User: The target is a BLUF domain-containing protein from Methylophilus.

Target sequence: MKFVLYTSVLNQEHYDVMAVPAIVRTARTENSIHGITGVLLFDGLNFTQYFEGQEEAVDVLWHNIQRDKRHKNIIVVLTGHQEGRLYDDWGMGYIDISDNEIDIESCISAADFSVDIFKQTISRLDVE

Starting binder: MSALEKLEKLVEKKLKEAEKSGSKDLEKFLKEVLKAVRKLVEDEENGGGSEFSSGDVRLILRFMIAQIRNFRRANRRYERALTAIENAAKKALQ

In silico complex, binder last:
Amino acid sequence: MKFVLYTSVLNQEHYDVMAVPAIVRTARTENSIHGITGVLLFDGLNFTQYFEGQEEAVDVLWHNIQRDKRHKNIIVVLTGHQEGRLYDDWGMGYIDISDNEIDIESCISAADFSVDIFKQTISRLDVE
Amino acid sequence: MSALEKLEKLVEKKLKEAEKSGSKDLEKFLKEVLKAVRKLVEDEENGGGSEFSSGDVRLILRFMIAQIRNFRRANRRYERALTAIENAAKKALQ
Repeated sequence: MKFVLYTSVLNQEHYDVMAVPAIVRTARTENSIHGITGVLLFDGLNFTQYFEGQEEAVDVLWHNIQRDKRHKNIIVVLTGHQEGRLYDDWGMGYIDISDNEIDIESCISAADFSVDIFKQTISRLDVE
Repeated sequence: MSALEKLEKLVEKKLKEAEKSGSKDLEKFLKEVLKAVRKLVEDEENGGGSEFSSGDVRLILRFMIAQIRNFRRANRRYERALTAIENAAKKALQ
């Protein structure tokens, strides 16, 4: 499996409370069709997203994410290959981290950060 | 009255108050929140599940709550109004 973990910032130039929910709904449909699984974290401004799947599907999705003007300041945290999937749910899970229960920035910045540490860190959070 | 209808009325009330006080940034934000809530209420009035699944409704509400919290943190002068709206949105999640 190929994976990408990235961060980005909501593009507030077009303030629309419904725009981001619509992105997630569309992503769930398209990602399920293409065999992509993952999770999207949002704190009210910042996105953190992990996604995984077959390399061709991941590369297409990643290309589309980079072109999406609804977010900006895209930074790749980790990418690579691994055996199997971290998430077996269909499509894209959503985690609201706006209550500051978790410090994603500190987690990602740690010298020993890995995809397994990422999953462990968020494993207790409520996924939609 | 449903939790979504209660949320709608509260946002309408706070928007009217913001208009009276000239709080332009709060007016702009609450108008967008109100648009989203009205879509959810309209869908509910049509029997529910016509445009939005129950999972869709929950996603929209959680996203709305996250944005309310972010706006509140950046605009501490609106703490009471935004906290009230957040609590009403949380009740709609239950």

Model: The structures and binding effects discussed here all come from models, not measurements.

User: In which direction does the binder mutation R62->M push predicted binding?

Model: Upward. On helix 3, R62 forms a salt bridge with the target's E128. Methionine gives that up but still touches E128 and adds packing against the target's Y94, so nonpolar contact seems worth more here than charge pairing. This becomes the reference.

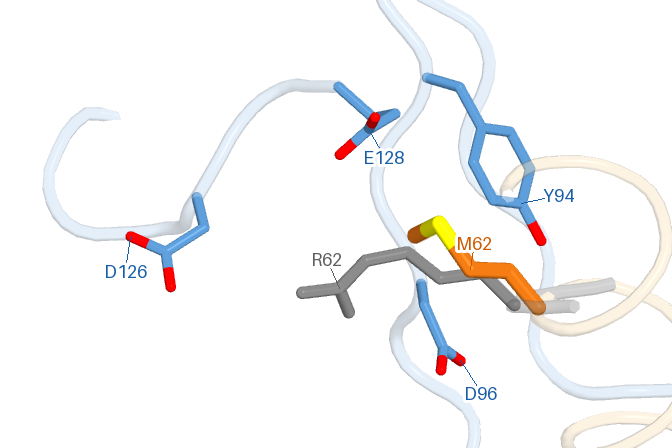
R62->M near target Y94 and E128, with the old side chain gray, the new one orange and target residues blue. In every panel, a dashed line is a polar contact in that particular model; some don't hold up in repeat predictions, and the text doesn't count them.

User: Is the variant with F63->V and N70->F predicted to bind worse than the reference?

Model: No, far better. Both sit on helix 3. V63 keeps phenylalanine's contacts with target V20, P21 and F42 and adds Y94, while F70 extends asparagine's contact with target G44 to D43 and L45. Binder F71 and K28 now meet target Y15, though Q67 and R73 each lose a hydrogen bond. Broader packing may explain the gain, and both mutations carry forward.

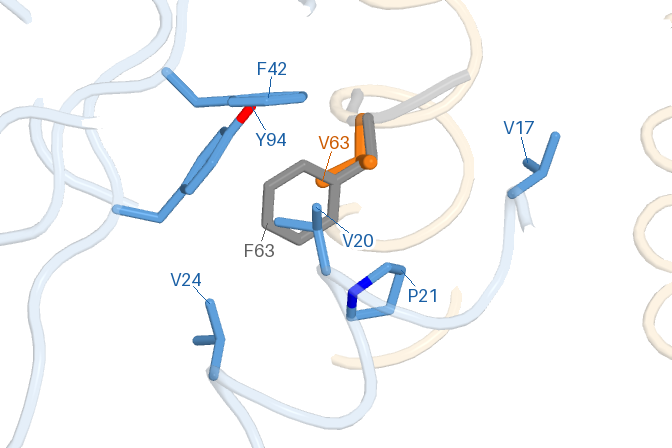
F63->V among target V20, P21, F42 and Y94.

User: Do K14->Y, K28->E and Q67->M together improve recognition of the target?

Model: No, predicted recognition is about the same. Position 14, on helix 1, makes no lasting target contact either way. Position 28, on helix 2, still lies against target Y15, and M67, on helix 3, adds target V17 to glutamine's F42 and G44 contacts. The reference stays.

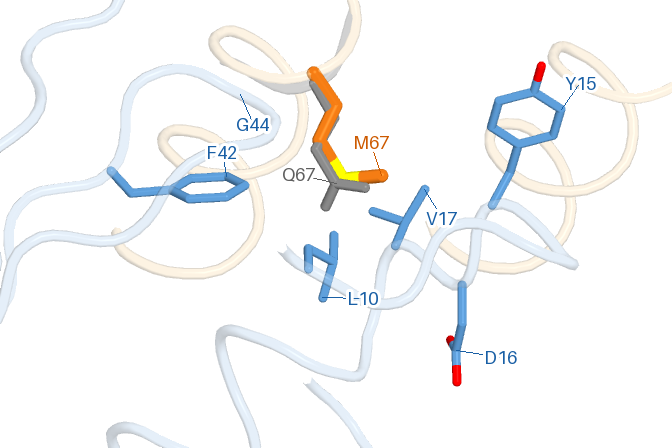
Q67->M near target V17, F42 and G44.

User: For K28->E alone, which way does binding change?

Model: Neither way, in the prediction. Lysine and glutamate both rest against target Y15, which suggests that charge matters little to this contact.

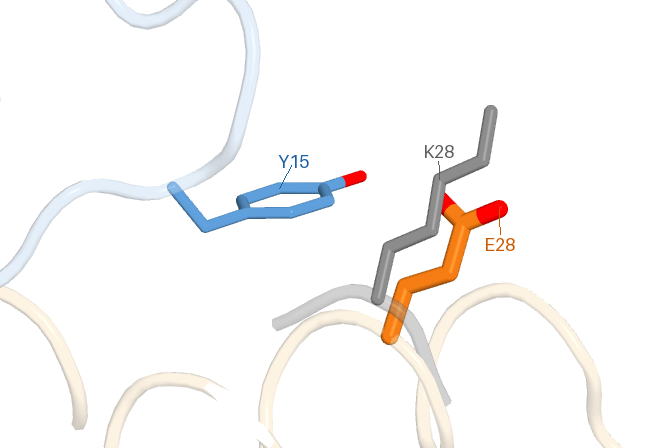
K28->E beside target Y15.

User: Is the effect of K28->R on affinity positive, negative or null?

Model: Null, as modelled. Arginine keeps the Y15 contact and adds a hydrogen bond to the target's E13 backbone, without evident benefit. The reference keeps K28.

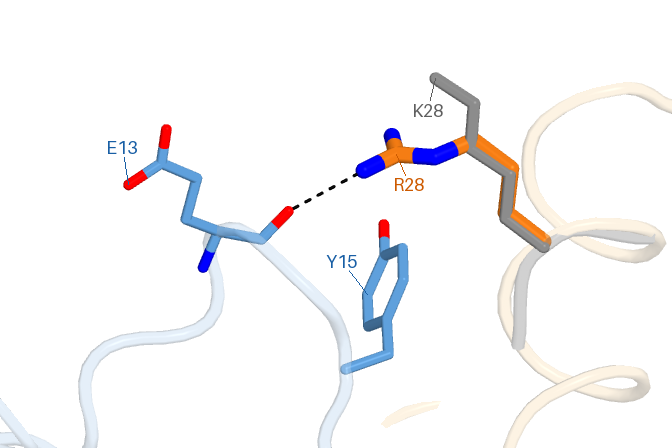
K28->R with target E13 and Y15.

User: Where do K28->E, E32->A and G55->R together push predicted binding?

Model: Upward. On helix 2, A32 keeps glutamate's contact with target Y15 but removes a negative charge near target D16. On helix 3, G55 has no steady partner, whereas arginine hydrogen-bonds to the target's E128 backbone and lies against R28, despite their like charges. Since K28->E alone is neutral, relieved repulsion or the new arginine contacts probably help. All three join the reference.

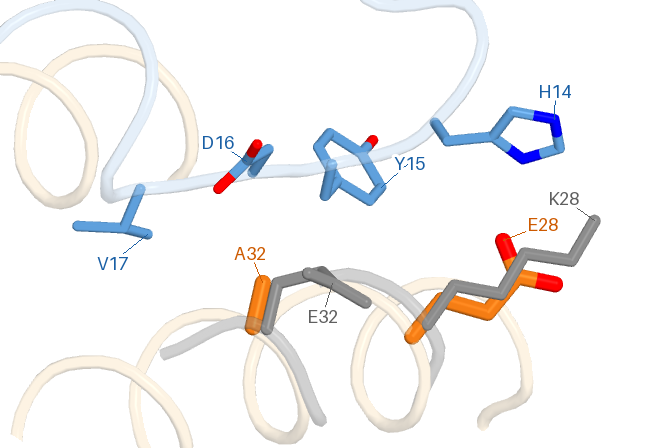
E32->A and K28->E near target Y15 and D16.

User: Is the F70->Y variant expected to bind worse than this reference?

Model: No, they're comparable. In this reference F70 touches target G44 and L45. Tyrosine also reaches D43, but its hydroxyl brings no apparent advantage, so F70 stays.

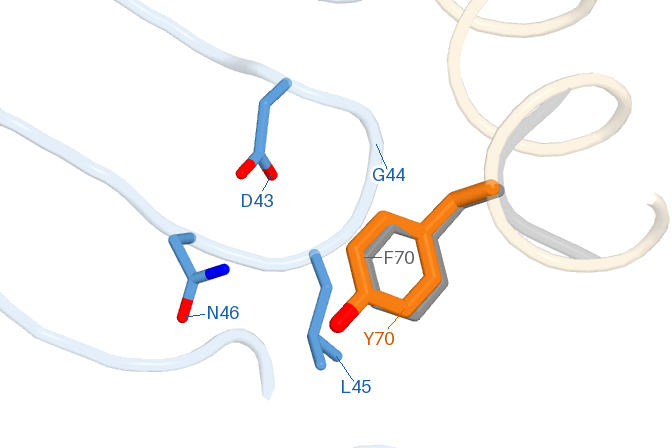
F70->Y beside target D43, G44 and L45.

User: Do D56->S and R73->F improve recognition?

Model: No, predicted recognition worsens. D56 forms a salt bridge with target R25, which serine only grazes. R73 hydrogen-bonds to the target's S98 backbone, while phenylalanine finds no steady partner. Helix 3 thus loses polar links at both ends, and either loss could be responsible.

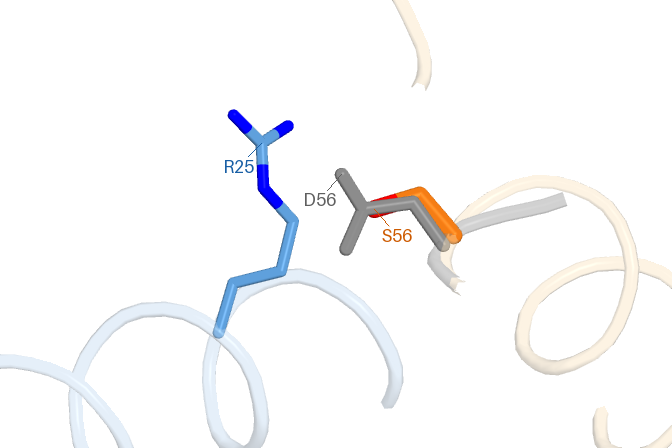
D56->S beside target R25.

User: Which way does Q67->M alone move binding?

Model: The models show no real change. Methionine again adds target V17 to the F42 and G44 contacts, so this site seems to accept a flexible side chain, polar or not. Q67 remains.

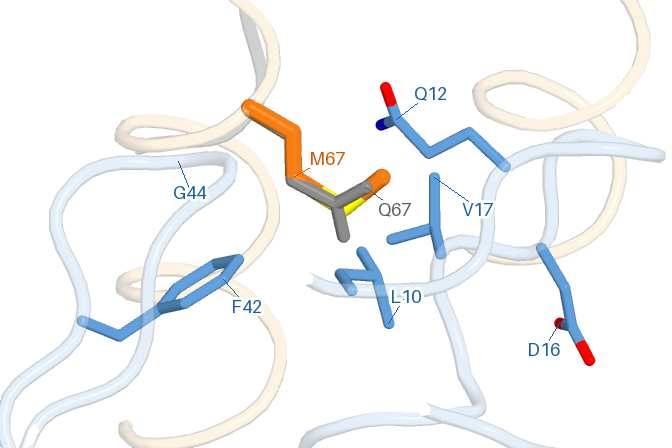
Q67->M with target V17, F42 and G44.

User: What is the effect of M64->Y on affinity?

Model: Strongly negative, by prediction. Both helix 3 side chains touch target V17, but with tyrosine, binder E28 loses target Y15, R55 loses its hydrogen bond to E128, and R58 stops packing against E128. The rigid ring may fit poorly where methionine can bend, shifting the binder.

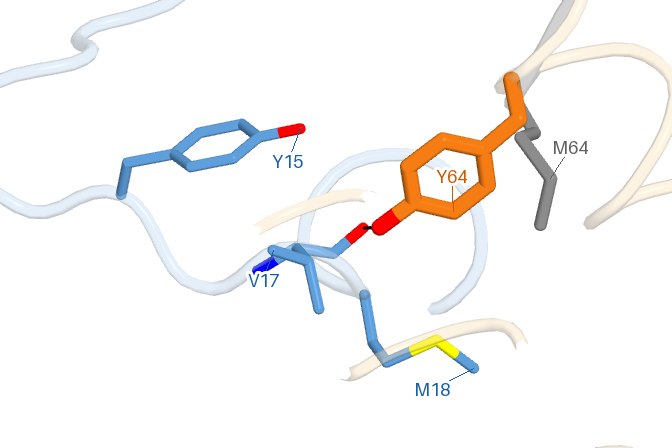
M64->Y near target Y15, V17 and M18.

User: In which direction do A32->Y and R55->Y push predicted binding?

Model: Downward. Y32 adds contact with target D16, and Y55 keeps the hydrogen bond to the E128 backbone while removing the like-charge pairing with target R28. However, binder E28, F52 and R58 lose packing against target Y15, R25 and E128, respectively. One or both rings may be too bulky.

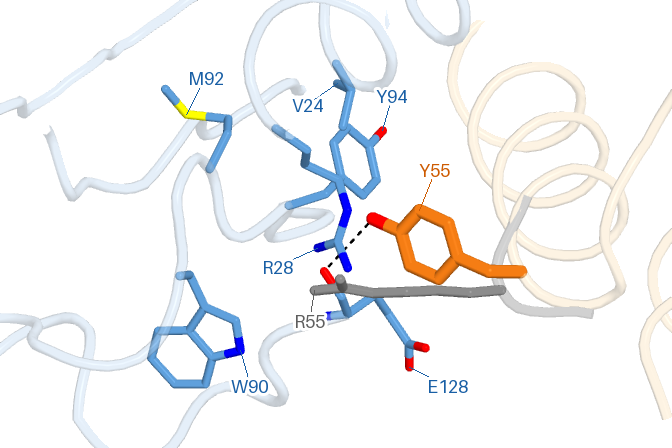
R55->Y near target R28 and E128.

User: Is the variant with K39->F, I60->T and F71->L worse at binding?

Model: Yes, it is predicted to be worse. Position 39, on helix 2, still touches target M18. On helix 3, T60 keeps target M18 and P21 but offers them a smaller, more polar surface, and L71 hardly reaches target Y15. Weaker nonpolar packing is plausible, though no single mutation can be blamed.

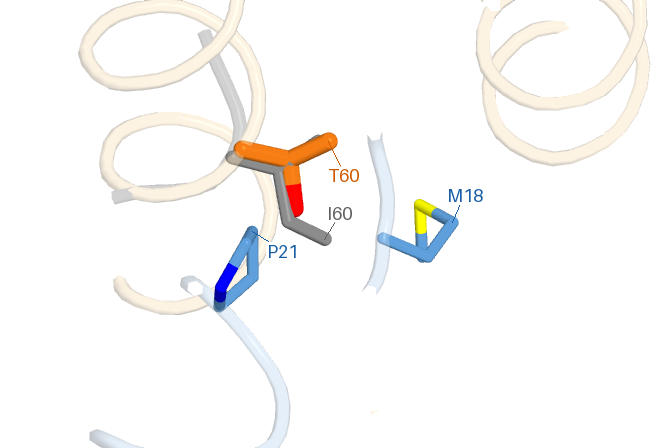
I60->T against target M18 and P21.

User: Do L59->P and F70->I improve recognition?

Model: No, modelled recognition worsens sharply. L59 nestles against target P21, V24 and Y94, whereas proline only brushes P21 and R28. I70 keeps target G44 but loses L45. Proline is the likelier cause, since it removes that packing and can distort helix 3, but it is not tested alone.

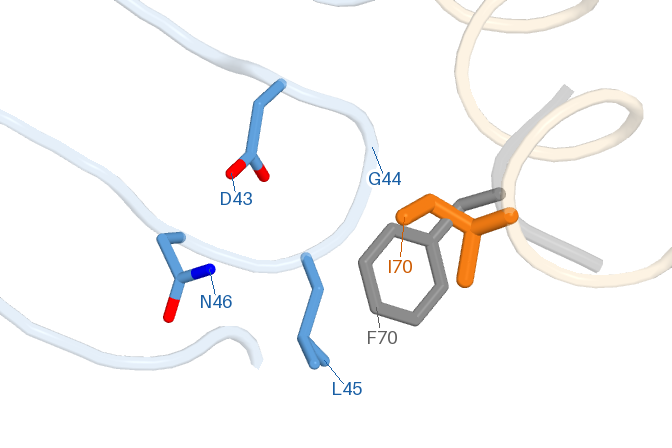
F70->I near target G44 and L45.

User: For V33->I, which way does binding change?

Model: Downward, in the prediction. Either side chain on helix 2 only skims target V17. Binder R58 loses its packing against target E128, but that also happens in the neutral third round, so the contacts don't explain the decline.

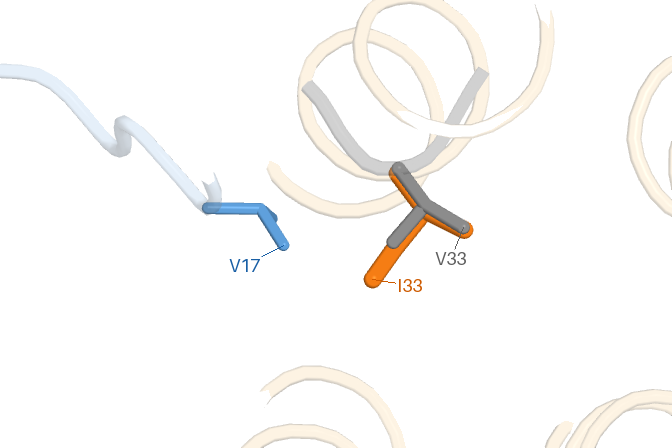
V33->I near target V17.

User: Is the effect of E51->K on affinity positive, negative or null?

Model: Null, as computed. E51, in the loop before helix 3, makes a backbone hydrogen bond with target R25, while K51 hardly touches it. That bond appears dispensable, and the reference is unchanged.

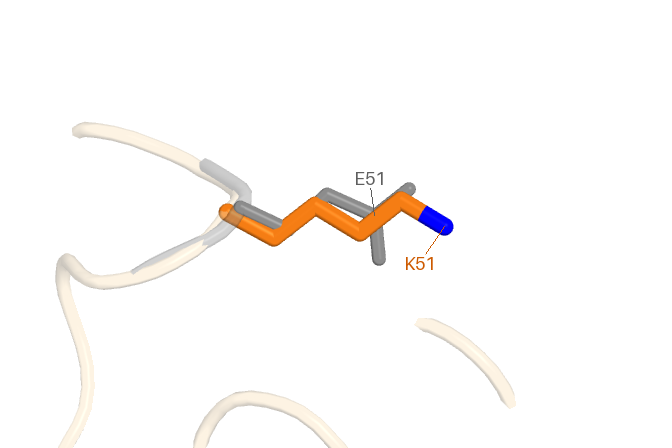
E51->K, with no target residue close enough to be drawn.

User: Where does F70->S push predicted binding?

Model: Nowhere; it stays about level. Serine keeps target G44 and loses L45, so this reference apparently needs no ring at position 70. That hints that F63->V matters more in the second round, although it is never isolated.

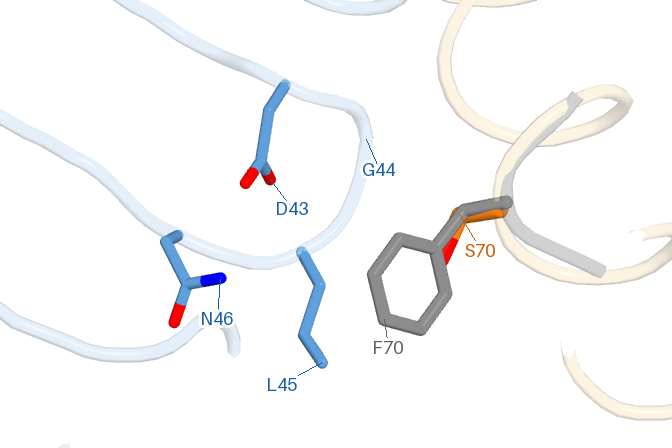
F70->S beside target G44 and L45.

User: Which design is best overall?

Model: The reference from round six, predicted to bind far better than the start. It carries K28->E, E32->A, G55->R, R62->M, F63->V and N70->F.

Final binder: MSALEKLEKLVEKKLKEAEKSGSKDLEEFLKAVLKAVRKLVEDEENGGGSEFSSRDVRLILMVMIAQIRFFRRANRRYERALTAIENAAKKALQ

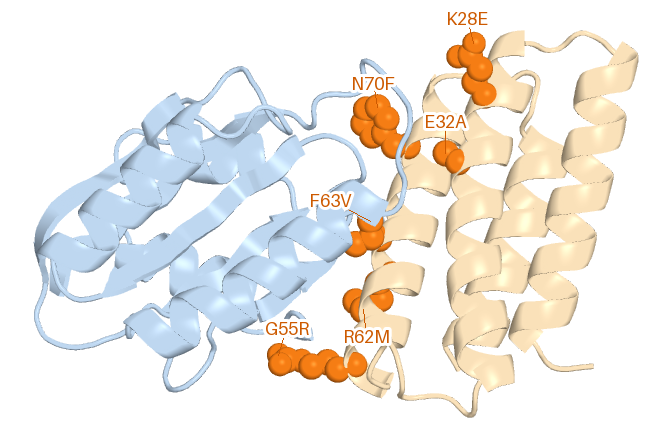
The final complex, with the target pale blue, the binder pale orange and side chains that differ from the start as orange spheres.

User: What does this target want from a binder?

Model: The predictions favor a nonpolar face on helix 3, with moderately sized side chains at L59, I60, M62, V63 and M64 covering target V17, M18, V20, P21, V24 and Y94. Binder F29 and F71 add aromatic contact with target Y15.

Around that core, they favor keeping D56 paired with target R25 and R73 bonded to the S98 backbone, along with a small, uncharged residue at 32 and arginine at 55. These preferences, like those at 59, 60, 63 and 71, rest on combined mutations. Binder positions 28, 51, 67 and 70 tolerate the single substitutions tried.

The models argue against tyrosine at 64, isoleucine at 33, tyrosines at 32 and 55 together, and probably proline within helix 3. Extra contacts alone do not reliably improve predicted binding, and bulk that disturbs existing ones is best avoided.